# Fitting a nanobody to a mixed-charge surface on Cas2

A surface that mixes acidic, basic and nonpolar side chains poses a chemical problem: a binder must pay for stripping water from the charged groups while also covering the greasy ones nearby. The site considered here, on the CRISPR-associated endoribonuclease Cas2 from Balneolaceae, was such a surface, and the binder was a 122-residue nanobody. All structures and effects described here were predicted, and none came from a binding measurement.

Target sequence: MWVIVMFDLPVDTKAAIKEANDFRIRIKKDGFMMMQLSVYSRHCPSRENADVHERRIKKILPPDGEVRIMRITDKQFGKMKIFHGKRRKATEKAPKQLQMF

Starting nanobody: QVQLVESGGGSAQPGGSLRLSCAVSGSGFLIDSLGWFRQAPGKQRELVARIKKLFGRTNYADSVKGRFTISRDNGWNTVYLQSNSLKPEDSAVYYCNVVAYDLDLGPLVAYWGQGTQVTVSS

Structure prediction before any mutation:
Amino acid sequence: MWVIVMFDLPVDTKAAIKEANDFRIRIKKDGFMMMQLSVYSRHCPSRENADVHERRIKKILPPDGEVRIMRITDKQFGKMKIFHGKRRKATEKAPKQLQMF
Amino acid sequence: QVQLVESGGGSAQPGGSLRLSCAVSGSGFLIDSLGWFRQAPGKQRELVARIKKLFGRTNYADSVKGRFTISRDNGWNTVYLQSNSLKPEDSAVYYCNVVAYDLDLGPLVAYWGQGTQVTVSS
């Protein structure tokens, strides 16, 4: 089973950026890995283990913003389709030439 | 390093329009959001509009809702602010803002442009 955390946090002030960074650090320490910007996942071997990690996220929620938590099966996670081509339409460059999209 | 270059500022009459642009360049980062802030003389810098890369969500200051529209190109290399129905109180220095994830360091960092003056005659 996989727990997926997606968030949209305020970044309009230094304090807001600090809260967003602190949240990211804390979920990383709980074993969540970044899939892409603002989307983190953790493998949980049981539903009970997933309950534990979901409760830990709920305890550390930032004061503002939106956090979404979902669970998917290992089969559903393994069926995830991943595409790279659409990002290249805007800025595909080597590190010396790279512009980030 | 992220480089930000604003353009499109200038003078307008009340009820007029301006389109601000900000070119975003550099390497070693992933964009979280693009935004516009403004600062009038004697006032603190305030958020005008922000567009988040995640789901393309937008947020506007109450004072500009319905009049201003934030947008970006498909590559997230340029952010725009279409500023319509301009009022004298919209006169300010407008700053482009990028919040980005540094691939090497991991934290979100805010980057700022030099500012472009918008003046709406009274």

Residues are numbered sequentially along each chain, without an antibody numbering scheme.

In the starting model, the binder's CDR2 loop faced the acidic part of the site. Its Arg50 formed a salt bridge with target Asp12, its Lys52 with Asp8, and its Arg57 with Asp8 and Glu66. The binder's framework residues Phe37 and Leu47 also rested against Asp12. In CDR3, Val99 covered target Val11, Tyr101 lay against target Arg24, Met34 and Leu37, and the backbone of Leu108 hydrogen-bonded to target Asn21.

Each candidate was made from the best design so far and compared with it. All edits were to the binder.

## 1. Gly106→Leu

Gly106→Leu, in CDR3, was predicted to be damaging. The glycine had only grazed target Arg24, and with leucine the complex could not be modelled reliably. A greasy side chain may have been a poor match for this basic stretch of target helix. The edit was dropped.

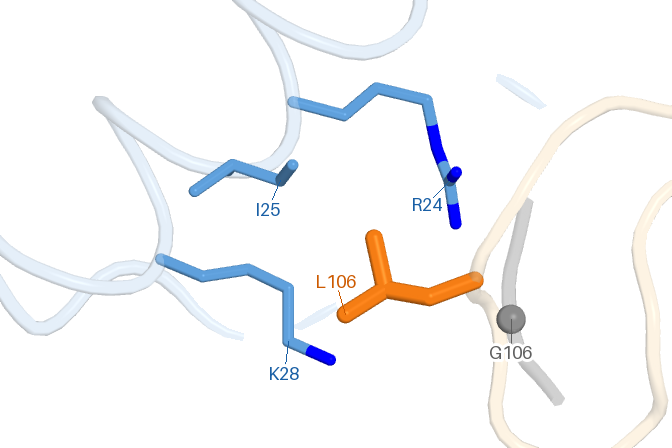
Gly106→Leu near target Arg24, Ile25 and Lys28, with the old side chain in gray, the new one in orange and target residues in blue. In every panel, a dashed line is a polar contact in that particular model; some don't hold up in repeat predictions, and the text doesn't count them.

## 2. Tyr101→Arg

Tyr101→Arg, in CDR3, was predicted to be tolerated. Like tyrosine, arginine lay against target Met34 and Leu37, but it brought positive charge close to target Arg24 and Lys28. Meanwhile, binder Asp32 gained a salt bridge to Arg24, and both it and binder Leu108 settled against Leu37. These gains may have offset the repulsion. With no net benefit, tyrosine stayed.

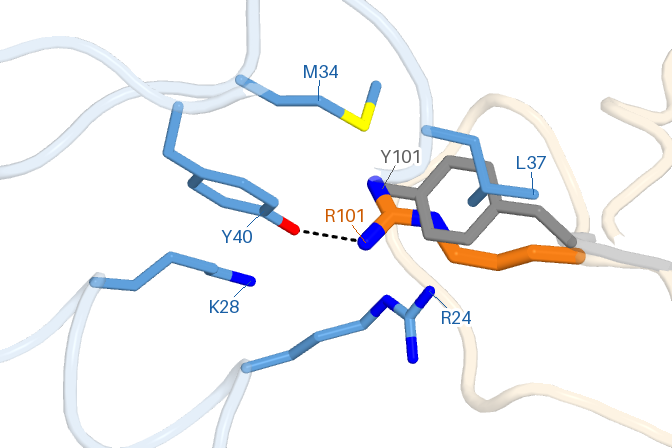
Tyr101→Arg among target Arg24, Lys28, Met34, Leu37 and Tyr40.

## 3. Ser27→Met + Lys52→Arg + Lys53→Val

Predicted binding was weaker with Ser27→Met + Lys52→Arg + Lys53→Val, and no dependable binding mode emerged. Binder Ser27 in CDR1 and Lys53 in CDR2 had lacked lasting contacts, whereas Lys52 had engaged both target Asp8 and the backbone of Leu9. Arginine's broader tip may not have fitted there, although the edits could not be judged separately. All were discarded.

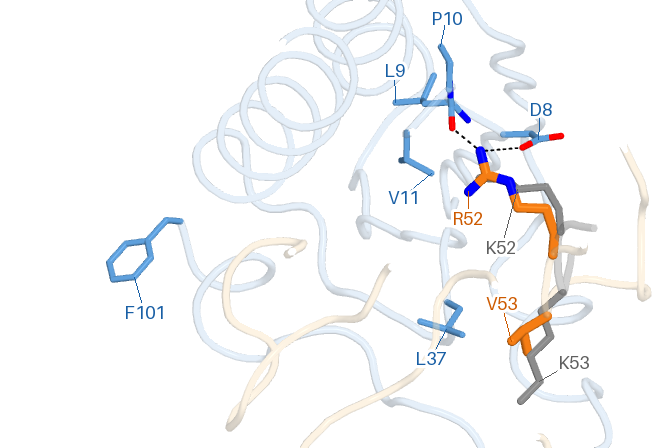
Lys52→Arg and Lys53→Val, with target residues including Asp8, Leu9, Pro10 and Val11.

## 4. Leu54→Ser + Val99→Gly + Leu103→Val

The combination Leu54→Ser + Val99→Gly + Leu103→Val was computed to be unfavorable, and the binder's placement became uncertain. Its Leu54, in CDR2, had brushed target Phe7 and Ser38. In CDR3, Val99 had covered target Val11, while Leu103 had no regular partner. Every edit removed nonpolar surface, and uncovering Val11 was one plausible cost. None was kept.

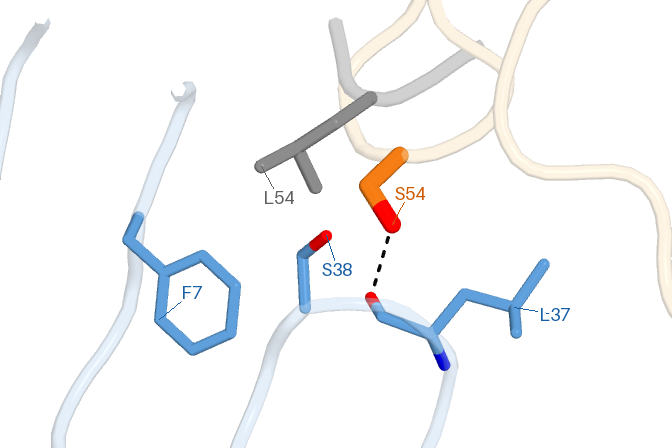
Leu54→Ser beside target Phe7, Leu37 and Ser38.

## 5. Gly28→Lys + Ser33→Ala + Tyr101→Asp

Gly28→Lys + Ser33→Ala + Tyr101→Asp left predicted binding about the same. In CDR1, position 28 still lacked a stable contact and position 33 still skimmed target Val11. Binder Asp101 gave up tyrosine's contact with target Met34, kept Leu37 and formed a salt bridge with Arg24, while binder Pro107 drew closer to target Asn21. Charge pairing may have compensated for lost nonpolar contact. The set was not adopted.

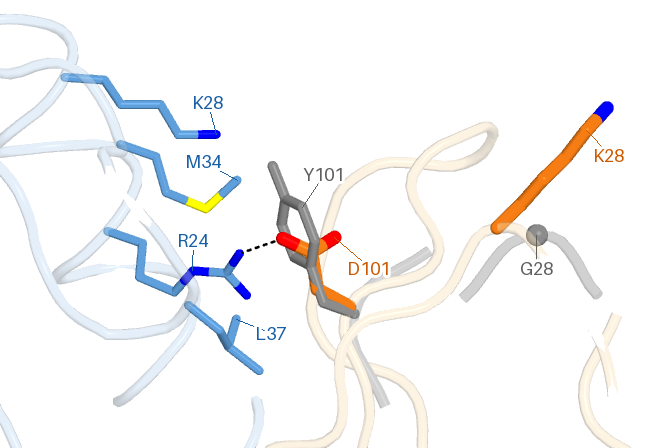
Tyr101→Asp and Gly28→Lys, with target Arg24, Lys28, Met34 and Leu37.

## 6. Ser27→Gly + Phe29→Trp + Leu108→Ile

Together, Ser27→Gly + Phe29→Trp + Leu108→Ile were expected to hurt, and they yielded no trustworthy model of the complex. Neither CDR1 residue had touched the target consistently, but binder Leu108 had hydrogen-bonded through its backbone to target Asn21. Isoleucine branches next to the backbone and might have disturbed that geometry, though the CDR1 edits could also have been responsible. The starting design remained in place.

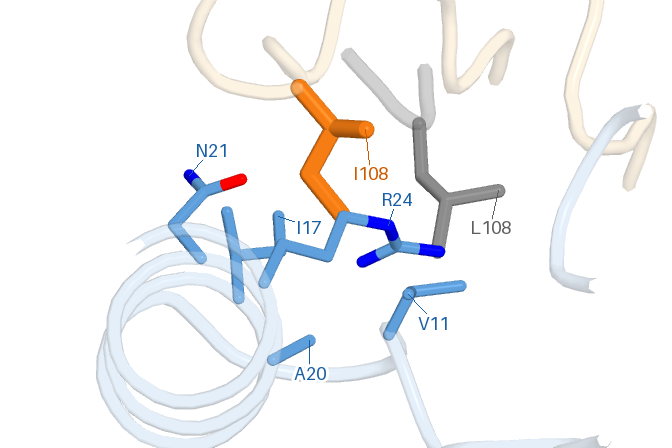
Leu108→Ile near target Val11, Ile17, Ala20, Asn21 and Arg24.

## 7. Gly106→Glu

Gly106→Glu was predicted to be advantageous. Where glycine had merely approached target Arg24, glutamate reached out from CDR3 to form a salt bridge with target Lys28. Binder Leu54 also came to rest against target Asp8. Since leucine at position 106 had been damaging, the benefit probably came from complementary charge rather than added bulk. This became the best design so far.

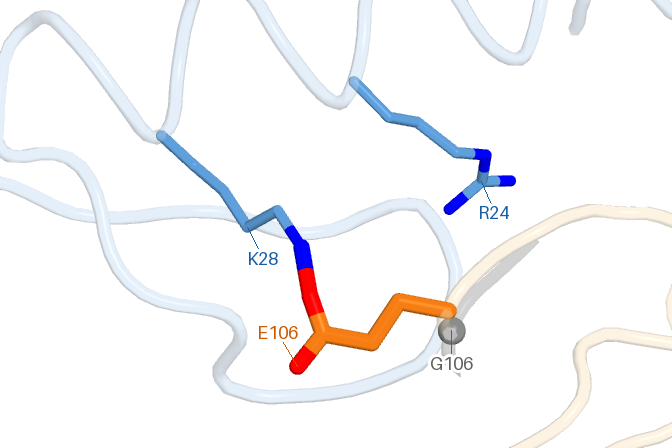
Gly106→Glu beside target Arg24 and Lys28.

## 8. Pro107→Lys

Predicted binding was much stronger with Pro107→Lys, in CDR3. Both proline and lysine made only glancing contact with target Asn21, so the contacts did not explain the gain. Proline restricts the backbone, and removing it may have let the neighboring binder residues Glu106 and Leu108 sit more comfortably. Lys107 was carried forward with Glu106.

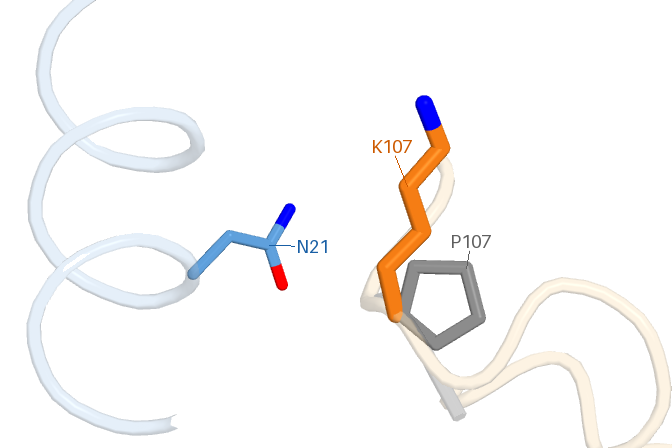
Pro107→Lys near target Asn21, with the old binder laid onto the new pose.

## 9. Ile31→Thr

Ile31→Thr, in CDR1, was computed to be neutral. The smaller, more polar threonine skimmed target Leu37 just as isoleucine had. Binder Phe37 lost contact with target Asp12, and binder Arg57 moved away from target Glu66 and Arg68, suggesting that these interactions had little net value. The edit was set aside.

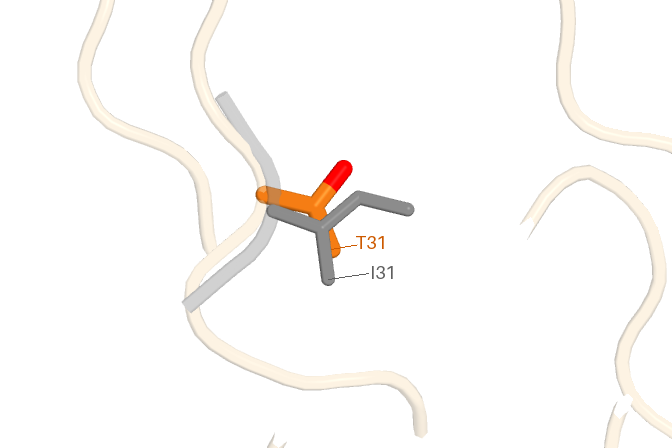
Ile31→Thr, with no target residue close enough to be drawn.

## 10. Gly28→Val

With Gly28→Val, predicted binding hardly changed. Neither residue at this CDR1 position made a persistent contact, so the added nonpolar surface apparently had nothing to cover. Binder Lys107 leaned more closely on target Asn21, without evident benefit. Glycine was retained.

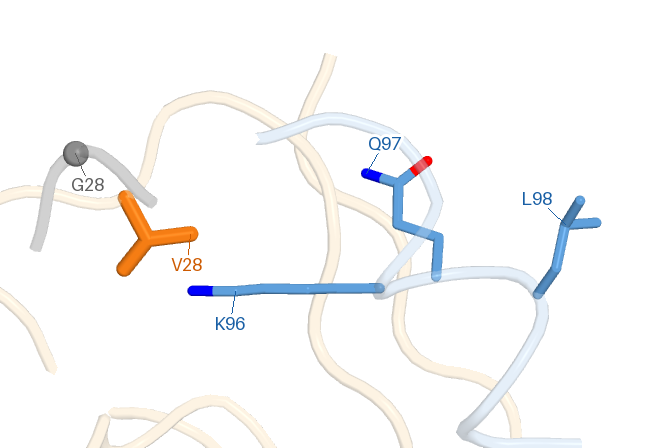
Gly28→Val, with target Lys96, Gln97 and Leu98.

## 11. Ile31→Thr + Phe55→Trp + Asp102→Pro

Ile31→Thr + Phe55→Trp + Asp102→Pro was expected to help. Binder position 31 still grazed target Leu37. In CDR2, Trp55 lost phenylalanine's faint contact with target Glu66, and in CDR3, position 102 had no steady partner before or after. Binder Phe37 and Tyr101 also lost contact with target Asp12 and Arg24, respectively.

The contacts therefore offered no explanation. Thr31 alone had been neutral, which pointed to the other edits or to the combination, perhaps through loop shape. All three were carried forward.

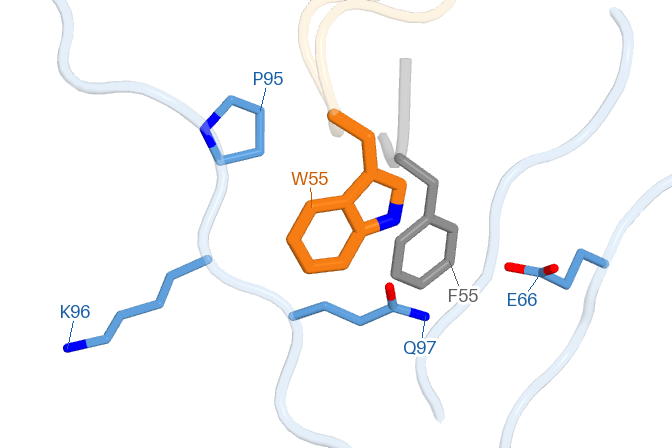
Phe55→Trp, with target Glu66, Pro95, Lys96 and Gln97.

## 12. Leu30→Val + Leu54→Asp + Leu108→Tyr

Leu30→Val + Leu54→Asp + Leu108→Tyr was computed to be strongly unfavorable, and the binder shifted on the target. In CDR1, Val30 kept leucine's contact with target Leu37. Binder Asp54 abandoned target Asp8, perhaps repelled by it, and only brushed Ser38. Binder Leu108 had by now been resting on target Arg24. Tyrosine kept that contact and the backbone bond to Asn21, and spread across target Ala20, Asn21 and Leu37.

Binder Tyr101 also regained Arg24, now with a hydrogen bond, and binder Phe37 returned to target Asp12. More contact thus did not mean stronger predicted binding. No single edit could be blamed, and the set was rejected.

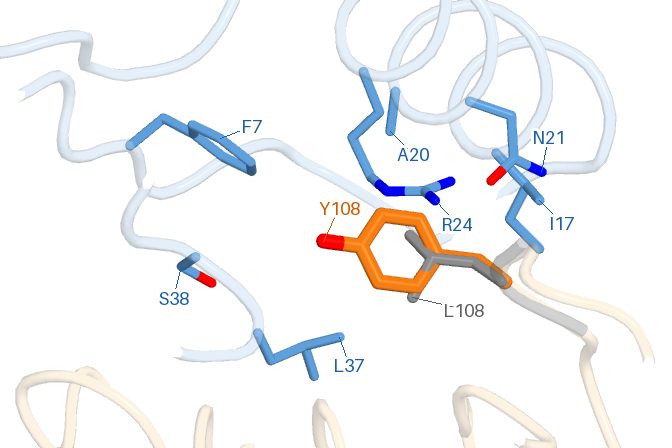
Leu108→Tyr among target residues including Ile17, Ala20, Asn21, Arg24 and Leu37.

## 13. Arg57→Thr

The CDR2 edit Arg57→Thr was predicted to be tolerated. Arginine had formed salt bridges with target Asp8 and Glu66 while sitting near the like-charged Arg68, and threonine made no lasting contact. Attraction may have been roughly cancelled by repulsion and the cost of shedding water, and binder Lys52 remained to pair with Asp8. Arginine stayed.

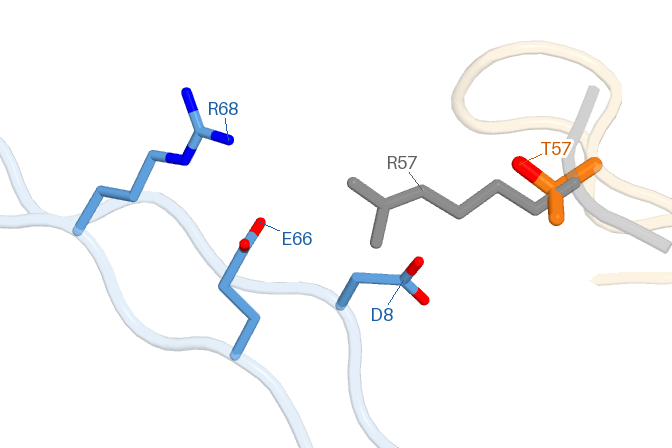
Arg57→Thr near target Asp8, Glu66 and Arg68.

## 14. Tyr101→Val

Tyr101→Val was predicted to be severely damaging. The short valine still met target Leu37 but no longer reached Met34, and the binder changed position. In an earlier background, arginine had preserved the Met34 contact, while aspartate had exchanged it for a salt bridge. Valine did neither, which probably explained the difference. Tyrosine was kept.

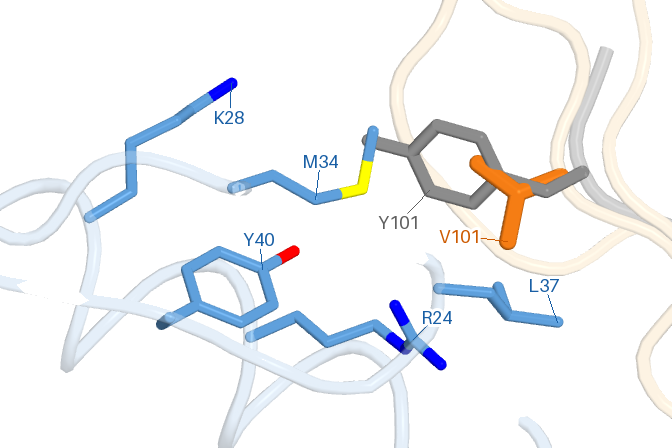
Tyr101→Val among target Arg24, Lys28, Met34, Leu37 and Tyr40.

## 15. Leu108→Asp

For Leu108→Asp, predicted binding was far weaker. The backbone bond to target Asn21 survived, and leucine's nonpolar contact with target Arg24 became a salt bridge. Binder Phe37 and Tyr101 even regained target Asp12 and Arg24, respectively. The new ion pair probably could not repay the loss of leucine's nonpolar surface and the cost of partly burying a carboxylate. The edit was discarded.

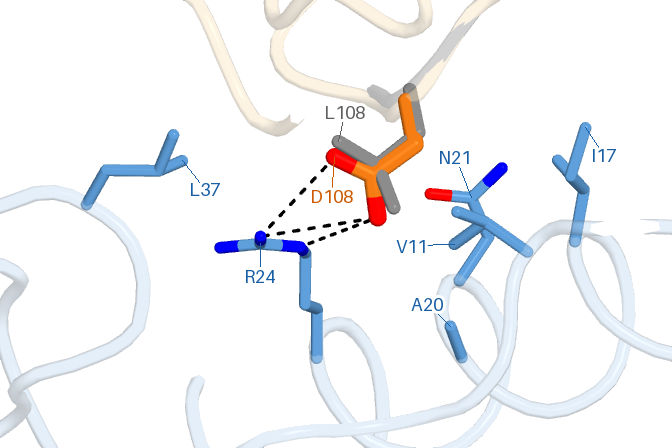
Leu108→Asp near target Val11, Ile17, Ala20, Asn21, Arg24 and Leu37.

## 16. Gly56→Thr

Gly56→Thr made little difference to predicted binding. Neither glycine nor threonine engaged the target consistently from this CDR2 position, so the loop seemed to accept the side chain without putting it to use. The best design so far was unchanged.

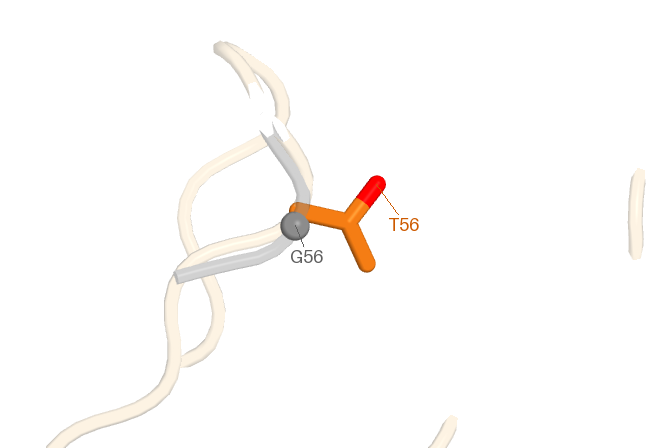
Gly56→Thr, with no target residue near enough to be shown.

## 17. Leu30→Trp + Lys52→Val + Tyr101→His

Leu30→Trp + Lys52→Val + Tyr101→His was expected to hurt badly. Binder Trp30 kept target Leu37 and added Met34, while His101 kept Leu37 but lost Met34. Binder Val52 only grazed target Asp8, forfeiting lysine's salt bridge and its hydrogen bond to the Leu9 backbone. Binder Trp55 moved onto target Phe7 and Asp8 as Leu54 withdrew, and binder Phe37 regained target Asp12.

The new aromatic contacts apparently could not replace what Lys52 and Tyr101 had supplied, though the individual costs were not isolated. None of these edits was kept.

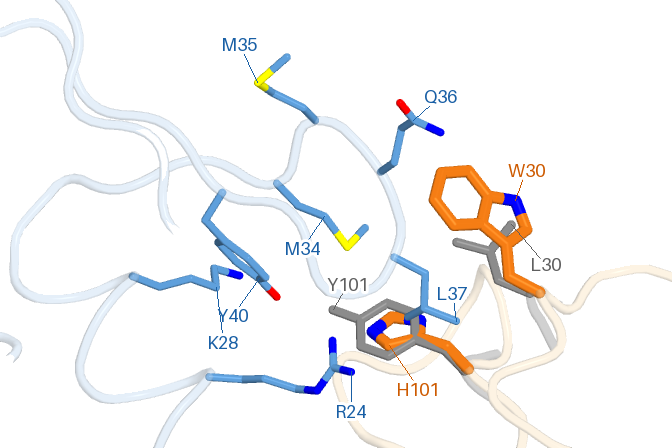
Tyr101→His and Leu30→Trp, with target residues including Arg24, Lys28, Met34 and Leu37.

## The resulting design

The best design overall was candidate 11, carrying Ile31→Thr + Phe55→Trp + Asp102→Pro + Gly106→Glu + Pro107→Lys. Its predicted binding was much stronger than that of the starting nanobody, and its interface was modelled with confidence.

Final nanobody: QVQLVESGGGSAQPGGSLRLSCAVSGSGFLTDSLGWFRQAPGKQRELVARIKKLWGRTNYADSVKGRFTISRDNGWNTVYLQSNSLKPEDSAVYYCNVVAYPLDLEKLVAYWGQGTQVTVSS

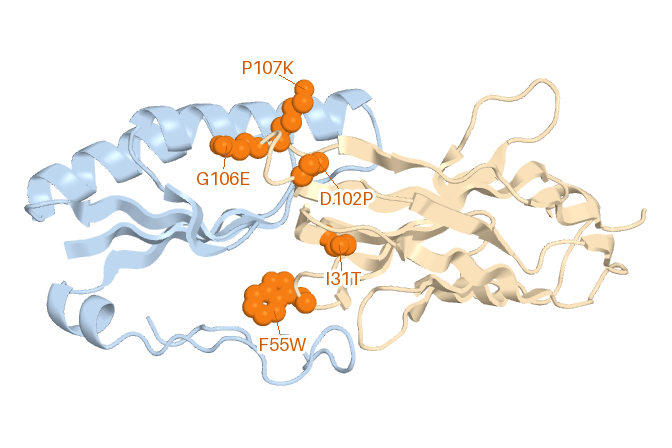
The whole final complex, with the target in pale blue, the binder in pale orange and the side chains that differ from the start as orange spheres.

## What this target wants from a binder

On the target's basic and nonpolar face, the predictions favored an acidic side chain at binder position 106 to meet target Lys28, and lysine over proline at 107. They favored leucine at 108, lying on target Arg24 with its backbone bonded to Asn21. Position 101 appeared to need a side chain that spanned target Met34 and Leu37, as tyrosine did, or made a compensating interaction. Binder Leu30 and Val99 added nonpolar cover over target Leu37 and Val11, and Thr31, Trp55 and Pro102 were favored only as a group.

On the acidic face, the preferred model paired binder Lys52 with target Asp8 and the Leu9 backbone, with binder Leu54 alongside. Binder Arg50 and Asn59 made polar contacts with target Asp12, although neither was tested. Lys52 was changed only together with other residues, both times unfavorably, whereas Arg57 appeared dispensable.

The predictions argued against leucine at 106, valine at 101 and aspartate at 108. They also warned against judging an edit by its new contacts alone: a salt bridge was favorable where there had been no side chain, but strongly unfavorable where it replaced a well-placed leucine.